# Minibinder design against a sigma factor 70 region 4 protein

The target is an RNA polymerase sigma factor 70 region 4 type 2 domain-containing protein from Alphaproteobacteria.

Target sequence: MTASSAADGPIGNEGGCGDPADPPCDFDDAELEAILREFIGTLIGLLQPHCAEVVWRAEILDQTPPEIAQEMKLSERTVTERLRAGRSALLHLVMMTLQPPSEA

Starting binder sequence: PSIREVALEQFDEIVERLKKKGKKIHYDSAKDVIERAIDLLEKFIKSLIKALNDDDDDDDDDADDDKEDFREFLVEKLMDFFEQVILRYLARNQ

All structures and outcomes here are computed predictions, untested by experiment.

## Trial 1: L40N and L48Y

The binder changes L40N and L48Y are predicted to weaken binding sharply, so the starting design remains the baseline. Both leucines sit in helix 2, with L40 against target L32 and E33, and L48 against target R87, L90 and L91. The variant has no reliable bound structure. Polar asparagine or bulky tyrosine could each upset this largely hydrophobic packing.

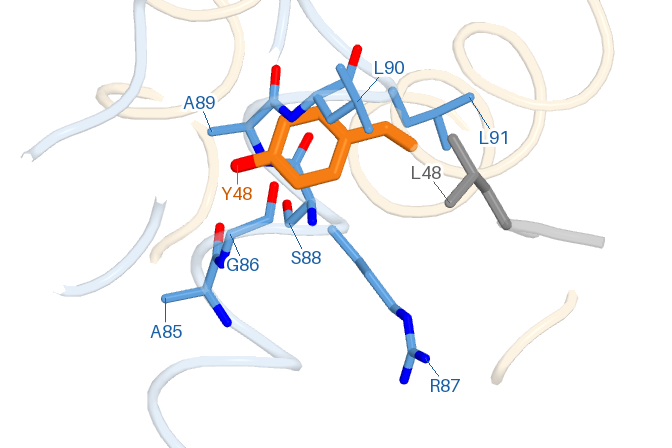
L48Y, overlaid on the baseline's pose near target R87, L90 and L91, with the old side chain gray, the new one orange and target residues blue. These views use one predicted model apiece and draw its polar contacts as dashes; some don't hold up in repeat predictions, and the text doesn't count them.

## Trial 2: K20E, K77A and N93Q

K20E, K77A and N93Q leave predicted binding about the same and are not kept. In helix 3, alanine at 77 trades the lysine's contact with target T42 for one with F39, suggesting the long side chain is dispensable. Binder position 20 stays clear of the target, and position 93 loses only a faint contact.

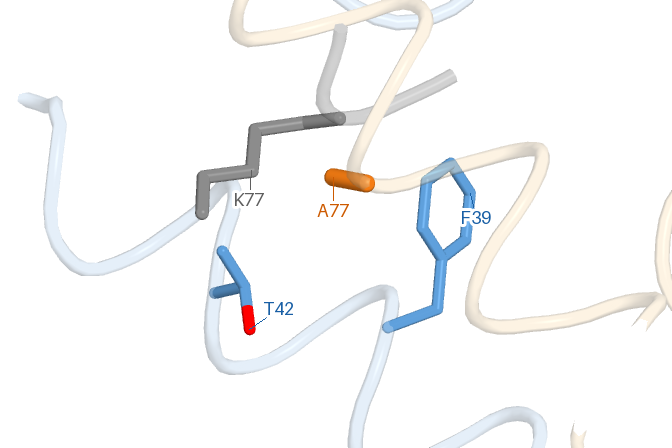
K77A beside target F39 and T42.

## Trial 3: A37R, L48K and D62F

With A37R, L48K and D62F, the binder underperforms badly in silico, and the baseline stands. No dependable complex emerges. The changes put positive charges where binder A37 grazes target L32 and where L48 meets target R87, L90 and L91. They also remove loop residue D62's hydrogen bond to target H92. Charge against leucines is a plausible cause, though no change is isolated.

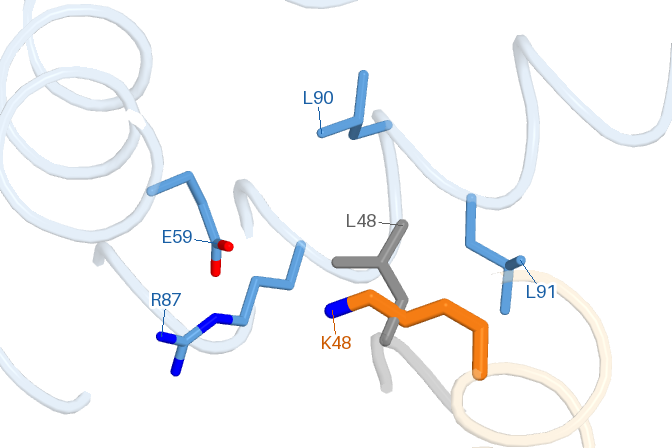
L48K, overlaid on the baseline's pose near target E59, R87, L90 and L91.

## Trial 4: F44Y, D56S and Y89H

Predicted binding holds steady with F44Y, D56S and Y89H, and none is adopted. At helix 2 position 44, tyrosine preserves the ring's packing on target I40 and L90 and adds a hydrogen bond to E59. Binder H89 only brushes target F27, which Y89 packs against, while loop position 56 remains marginal.

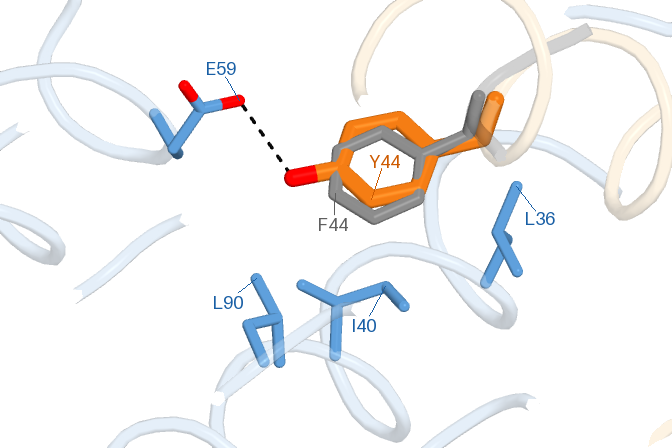
F44Y among target L36, I40, E59 and L90.

## Trial 5: L48S, D56E and K77R

L48S, D56E and K77R are predicted to diminish binding and are dropped. Serine at 48 scarcely reaches target L91, and binder F44 and A51 lose their contacts with target L90 and R87. Binder R77 only skims the target, and E56 makes no lasting contact. The likeliest cost is the missing leucine, whose bulk seems to seat this stretch of helix 2.

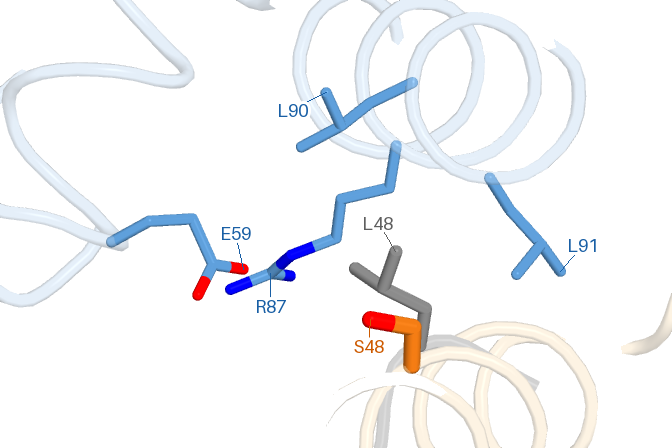
L48S near target E59, R87, L90 and L91.

## Trial 6: F44I and R88I

The pair F44I and R88I is predicted to weaken binding greatly, leaving the baseline in place. Isoleucine at 44 touches target L36 and I40 but no longer reaches E59 or L90. In helix 3, I88 retains the arginine's contacts with target F27 and I35, although binder V85 loses target L32. The shorter reach at 44 may matter more, but the two changes cannot be separated.

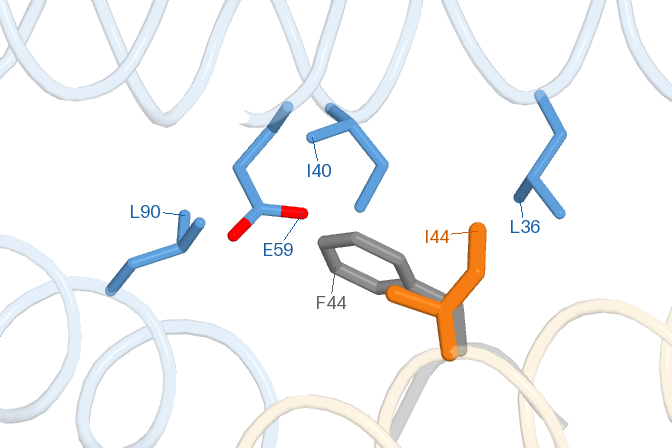
F44I among target L36, I40, E59 and L90.

## Trial 7: R71Y and L74F

R71Y and L74F, both in helix 3, underperform in silico and are set aside. Tyrosine at 71 rests on target T97, giving up the arginine's hydrogen bond to the M96 backbone and its packing on P101. Phenylalanine at 74 shifts from target L93 and M96 toward F39 and V94, and binder L78 loses target T97. The rings apparently rearrange a patch that leucine already fits.

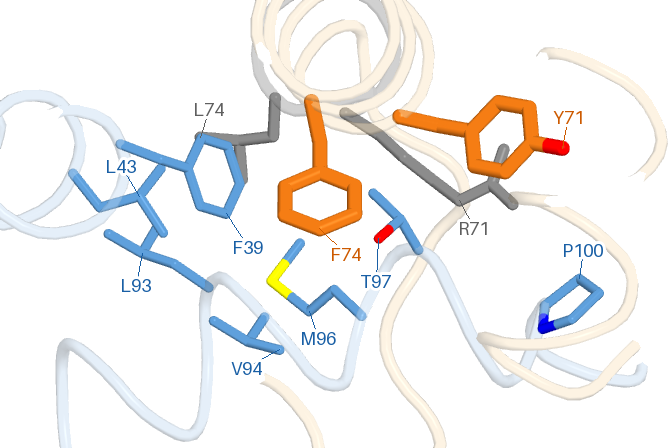
L74F and R71Y near target F39, L93, V94, M96 and T97.

## Trial 8: R71L and K77L

R71L and K77L make little difference to predicted binding, so the baseline is unchanged. Binder L71 packs on target M96 without the backbone hydrogen bond, and L77 meets target T42 as the lysine does. Neither charge appears essential, which casts more suspicion on L74F in trial 7.

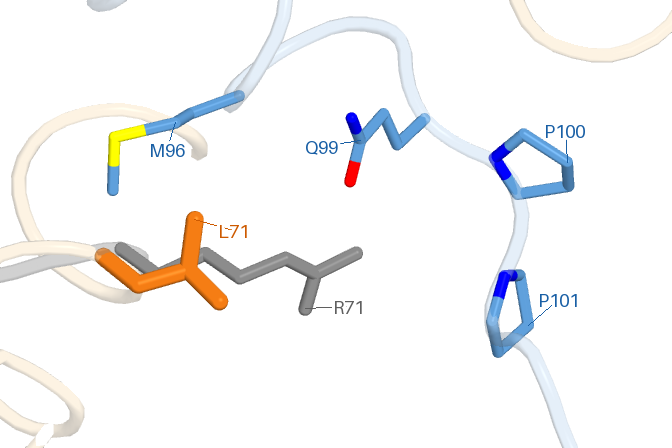
R71L beside target M96, Q99, P100 and P101.

## Trial 9: L40S and D56E

A binder carrying L40S and D56E performs on a par with the baseline in silico and does not replace it. Serine at 40 keeps contact with target L32 but loses E33, while binder D55 gains a salt bridge to target R84. This tolerance of a small polar residue at 40, and of D56E, points toward position 48 in trials 1 and 5.

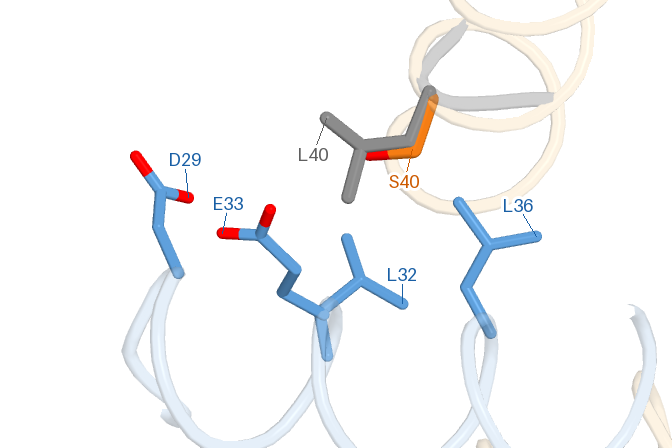
L40S near target D29, L32, E33 and L36.

## Trial 10: F44Y and K77M

F44Y with K77M yields no clear shift in predicted binding, and neither is retained. Binder Y44 again hydrogen-bonds to target E59, while M77 extends from target T42 to L43 and L46. The binder's D55 salt bridge to target R84 also appears. Added contacts evidently need not improve a design.

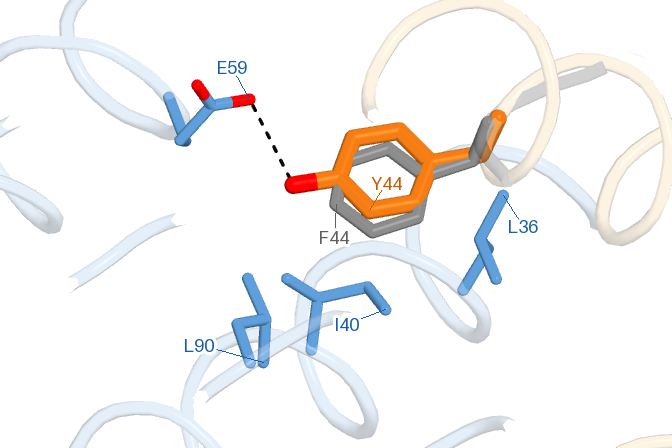
F44Y with target L36, I40, E59 and L90.

## Trial 11: A37N and D66E

A37N and D66E are predicted to diminish binding severely and are discarded. The variant cannot be placed on the target with confidence. Binder D66 has no stable target contact, and glutamate preserves its charge. Asparagine at 37 is therefore the stronger suspect, since it brings a polar amide up to target L32.

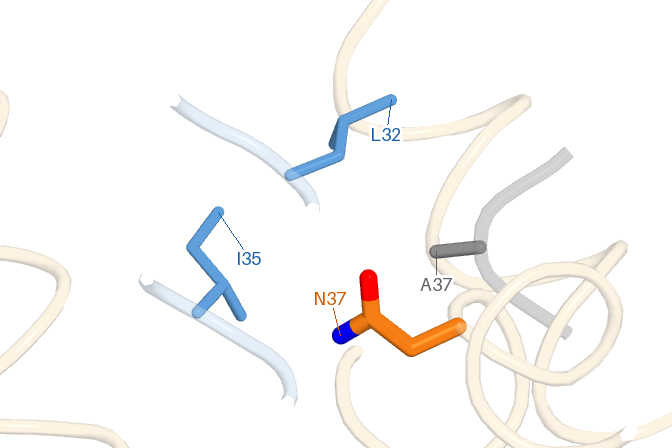
A37N near target L32 and I35.

## Trial 12: Q10H, E13I and D62A

Q10H, E13I and D62A together are predicted to strengthen binding, and this design becomes the baseline. In helix 1, H10 just reaches target T97, while I13 stays off the target. Alanine at 62 gives up the hydrogen bond to target H92. The contacts do not explain the gain, though removing acidic residues might help with a target that is itself acidic overall.

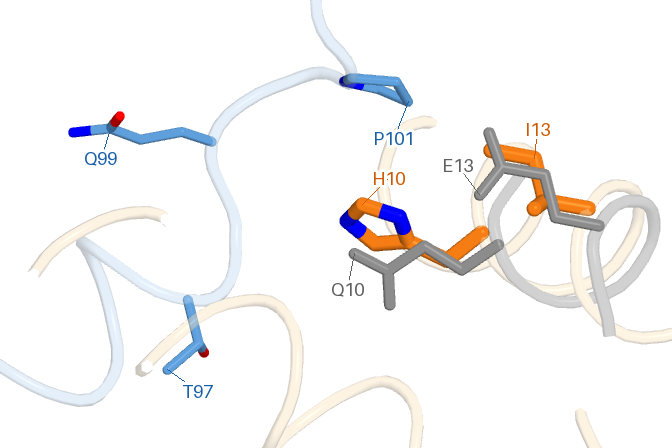
Q10H and E13I, shown with target T97, Q99 and P101.

## Trial 13: I3E and Q84K

Adding I3E and Q84K outperforms the baseline in silico, and both are carried forward. In helix 1, glutamate at 3 keeps contact with target L98 and adds M95. In helix 3, Q84 merely grazes target I35, whereas K84 packs on it and forms a salt bridge with target E38. Lysine's long hydrocarbon stem and charged tip suit that pairing, although either change could supply the gain.

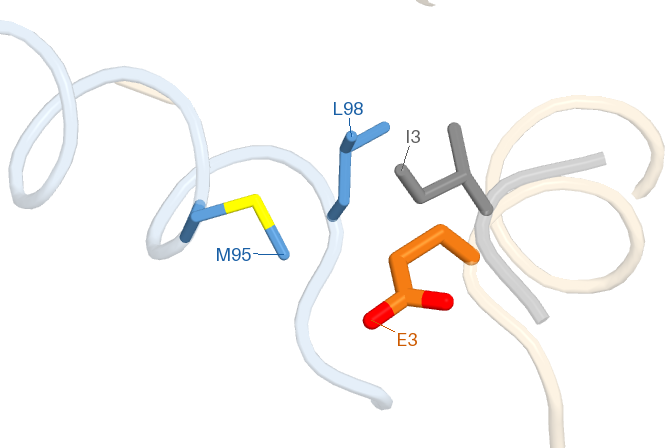
I3E beside target M95 and L98.

## Trial 14: A37F and D60V

A37F and D60V are predicted to boost binding and join the baseline. Where alanine hardly touches target L32, binder F37 packs on L32, I35 and L36. Loop residue V60 only brushes target S88. Elsewhere, binder L41 gains target F39 and E68 bonds to the target's S102 backbone, while K77 loses its packing and F81 loses target L36. A hydrophobic site at 37 would explain both this result and the setbacks with arginine and asparagine.

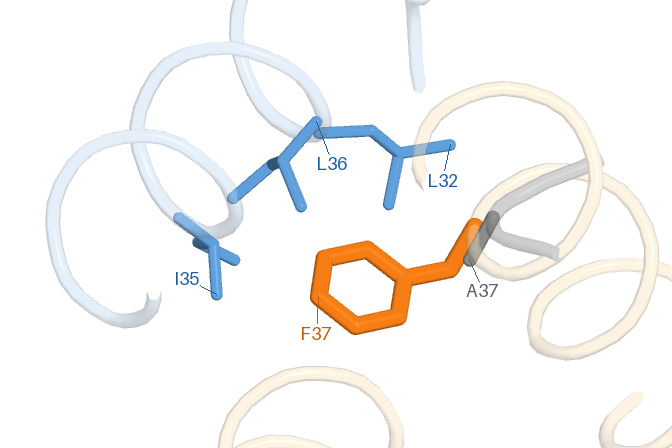
A37F with target L32, I35 and L36.

## Trial 15: L48Y, L74I and V85I

L48Y, L74I and V85I underperform by a wide margin in silico, and none is kept. Binder Y48 retains the leucine's partners and hydrogen-bonds to target E59, yet binder F37, F44 and A51 lose target L32, L90 and R87, respectively. The larger ring may be displacing helix 2. In helix 3, I74 keeps the same contacts, and I85 exchanges target L32 for F27, so these changes may also contribute.

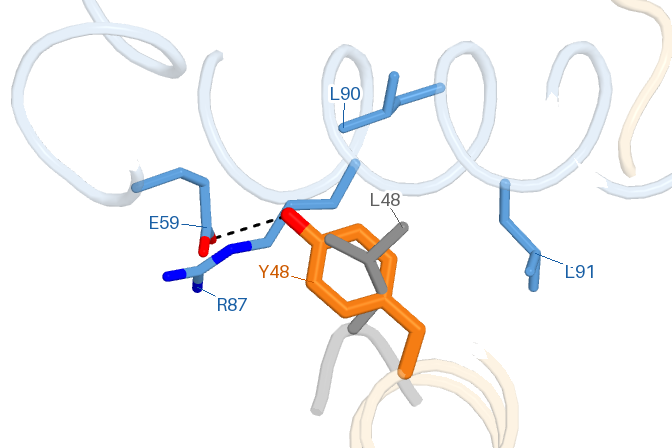
L48Y among target E59, R87, L90 and L91.

## Trial 16: E3L and L78V

Predicted binding weakens markedly with E3L and L78V, so the baseline holds. Binder L3 keeps target L98 but loses M95, and V78 in helix 3 still touches target F39 and T97. Binder H10 and E68 lose their hydrogen bonds to the target backbone at T97 and S102, and I45 loses target M95. Either change could be loosening the hold on the target's C-terminal end.

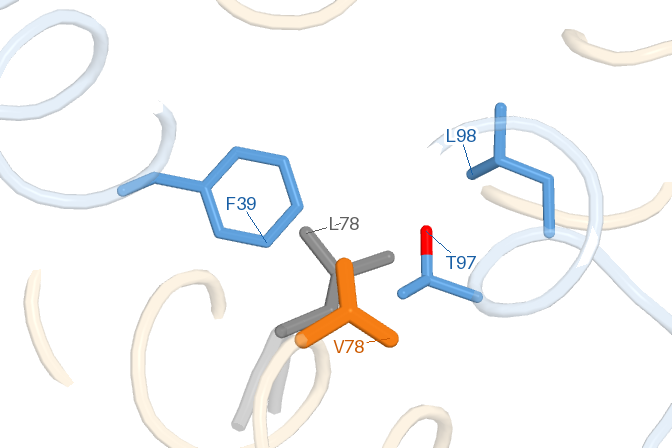
L78V near target F39, T97 and L98.

## Trial 17: F44T and L74A

F44T and L74A are predicted to diminish binding substantially and are not adopted. Threonine at 44 touches target I40 but loses L90. Alanine at 74 makes only glancing contacts in place of packing on target L93 and M96, and binder F70 loses those same residues. Shrinking both side chains probably leaves gaps along both helices.

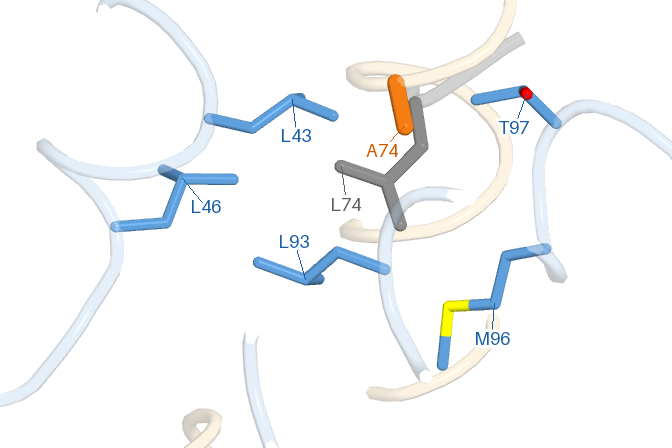
L74A near target L43, L46, L93, M96 and T97.

## The final design

The best design comes from trial 14 and carries I3E, Q10H, E13I, A37F, D60V, D62A and Q84K. It far outperforms the starting binder in silico, with a confidently predicted interface.

Final binder sequence: PSEREVALEHFDIIVERLKKKGKKIHYDSAKDVIERFIDLLEKFIKSLIKALNDDDDDDVDAADDDKEDFREFLVEKLMDFFEKVILRYLARNQ

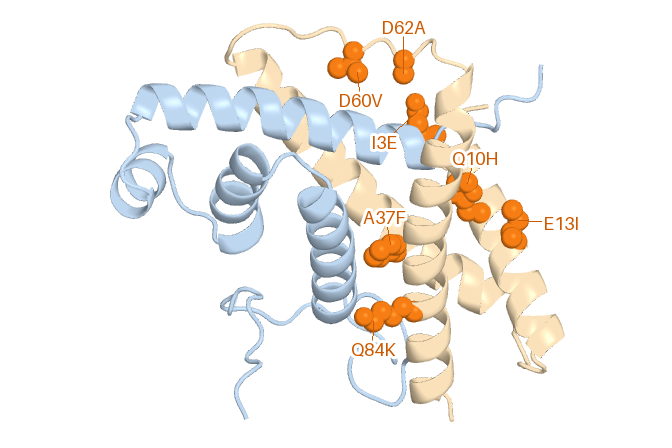
The whole final complex, with the target pale blue, the binder pale orange and side chains that differ from the start as orange spheres.

## What this target wants from a binder

The predictions favor a hydrophobic face built from binder helices 2 and 3. On helix 2, they favor phenylalanine at 37 against target L32, I35 and L36, an aromatic ring at 44 spanning target I40 and L90, and leucine at 48 against target R87, L90 and L91. On helix 3, they favor leucine at 74 against target L93 and M96, and at 78 against target F39 and T97. Every trial changes several residues, so these preferences are inferred.

Around that core, the best design pairs binder K84 with target E38, R36 with target D29, R92 with target E31 and D55 with target R84, though the value of each salt bridge is untested. Binder E3 and H10 meet the target around M95 to L98. Binder positions 40, 71 and 77 tolerate some substitutions without predicted gain.

The predictions argue against polar or charged residues at 37, smaller nonaromatic ones at 44, and any of the tested replacements for leucine at 48, 74 or 78. They favor preserving the core's fit over adding a hydrogen bond, as neither tyrosine that reaches target E59 comes with an improvement.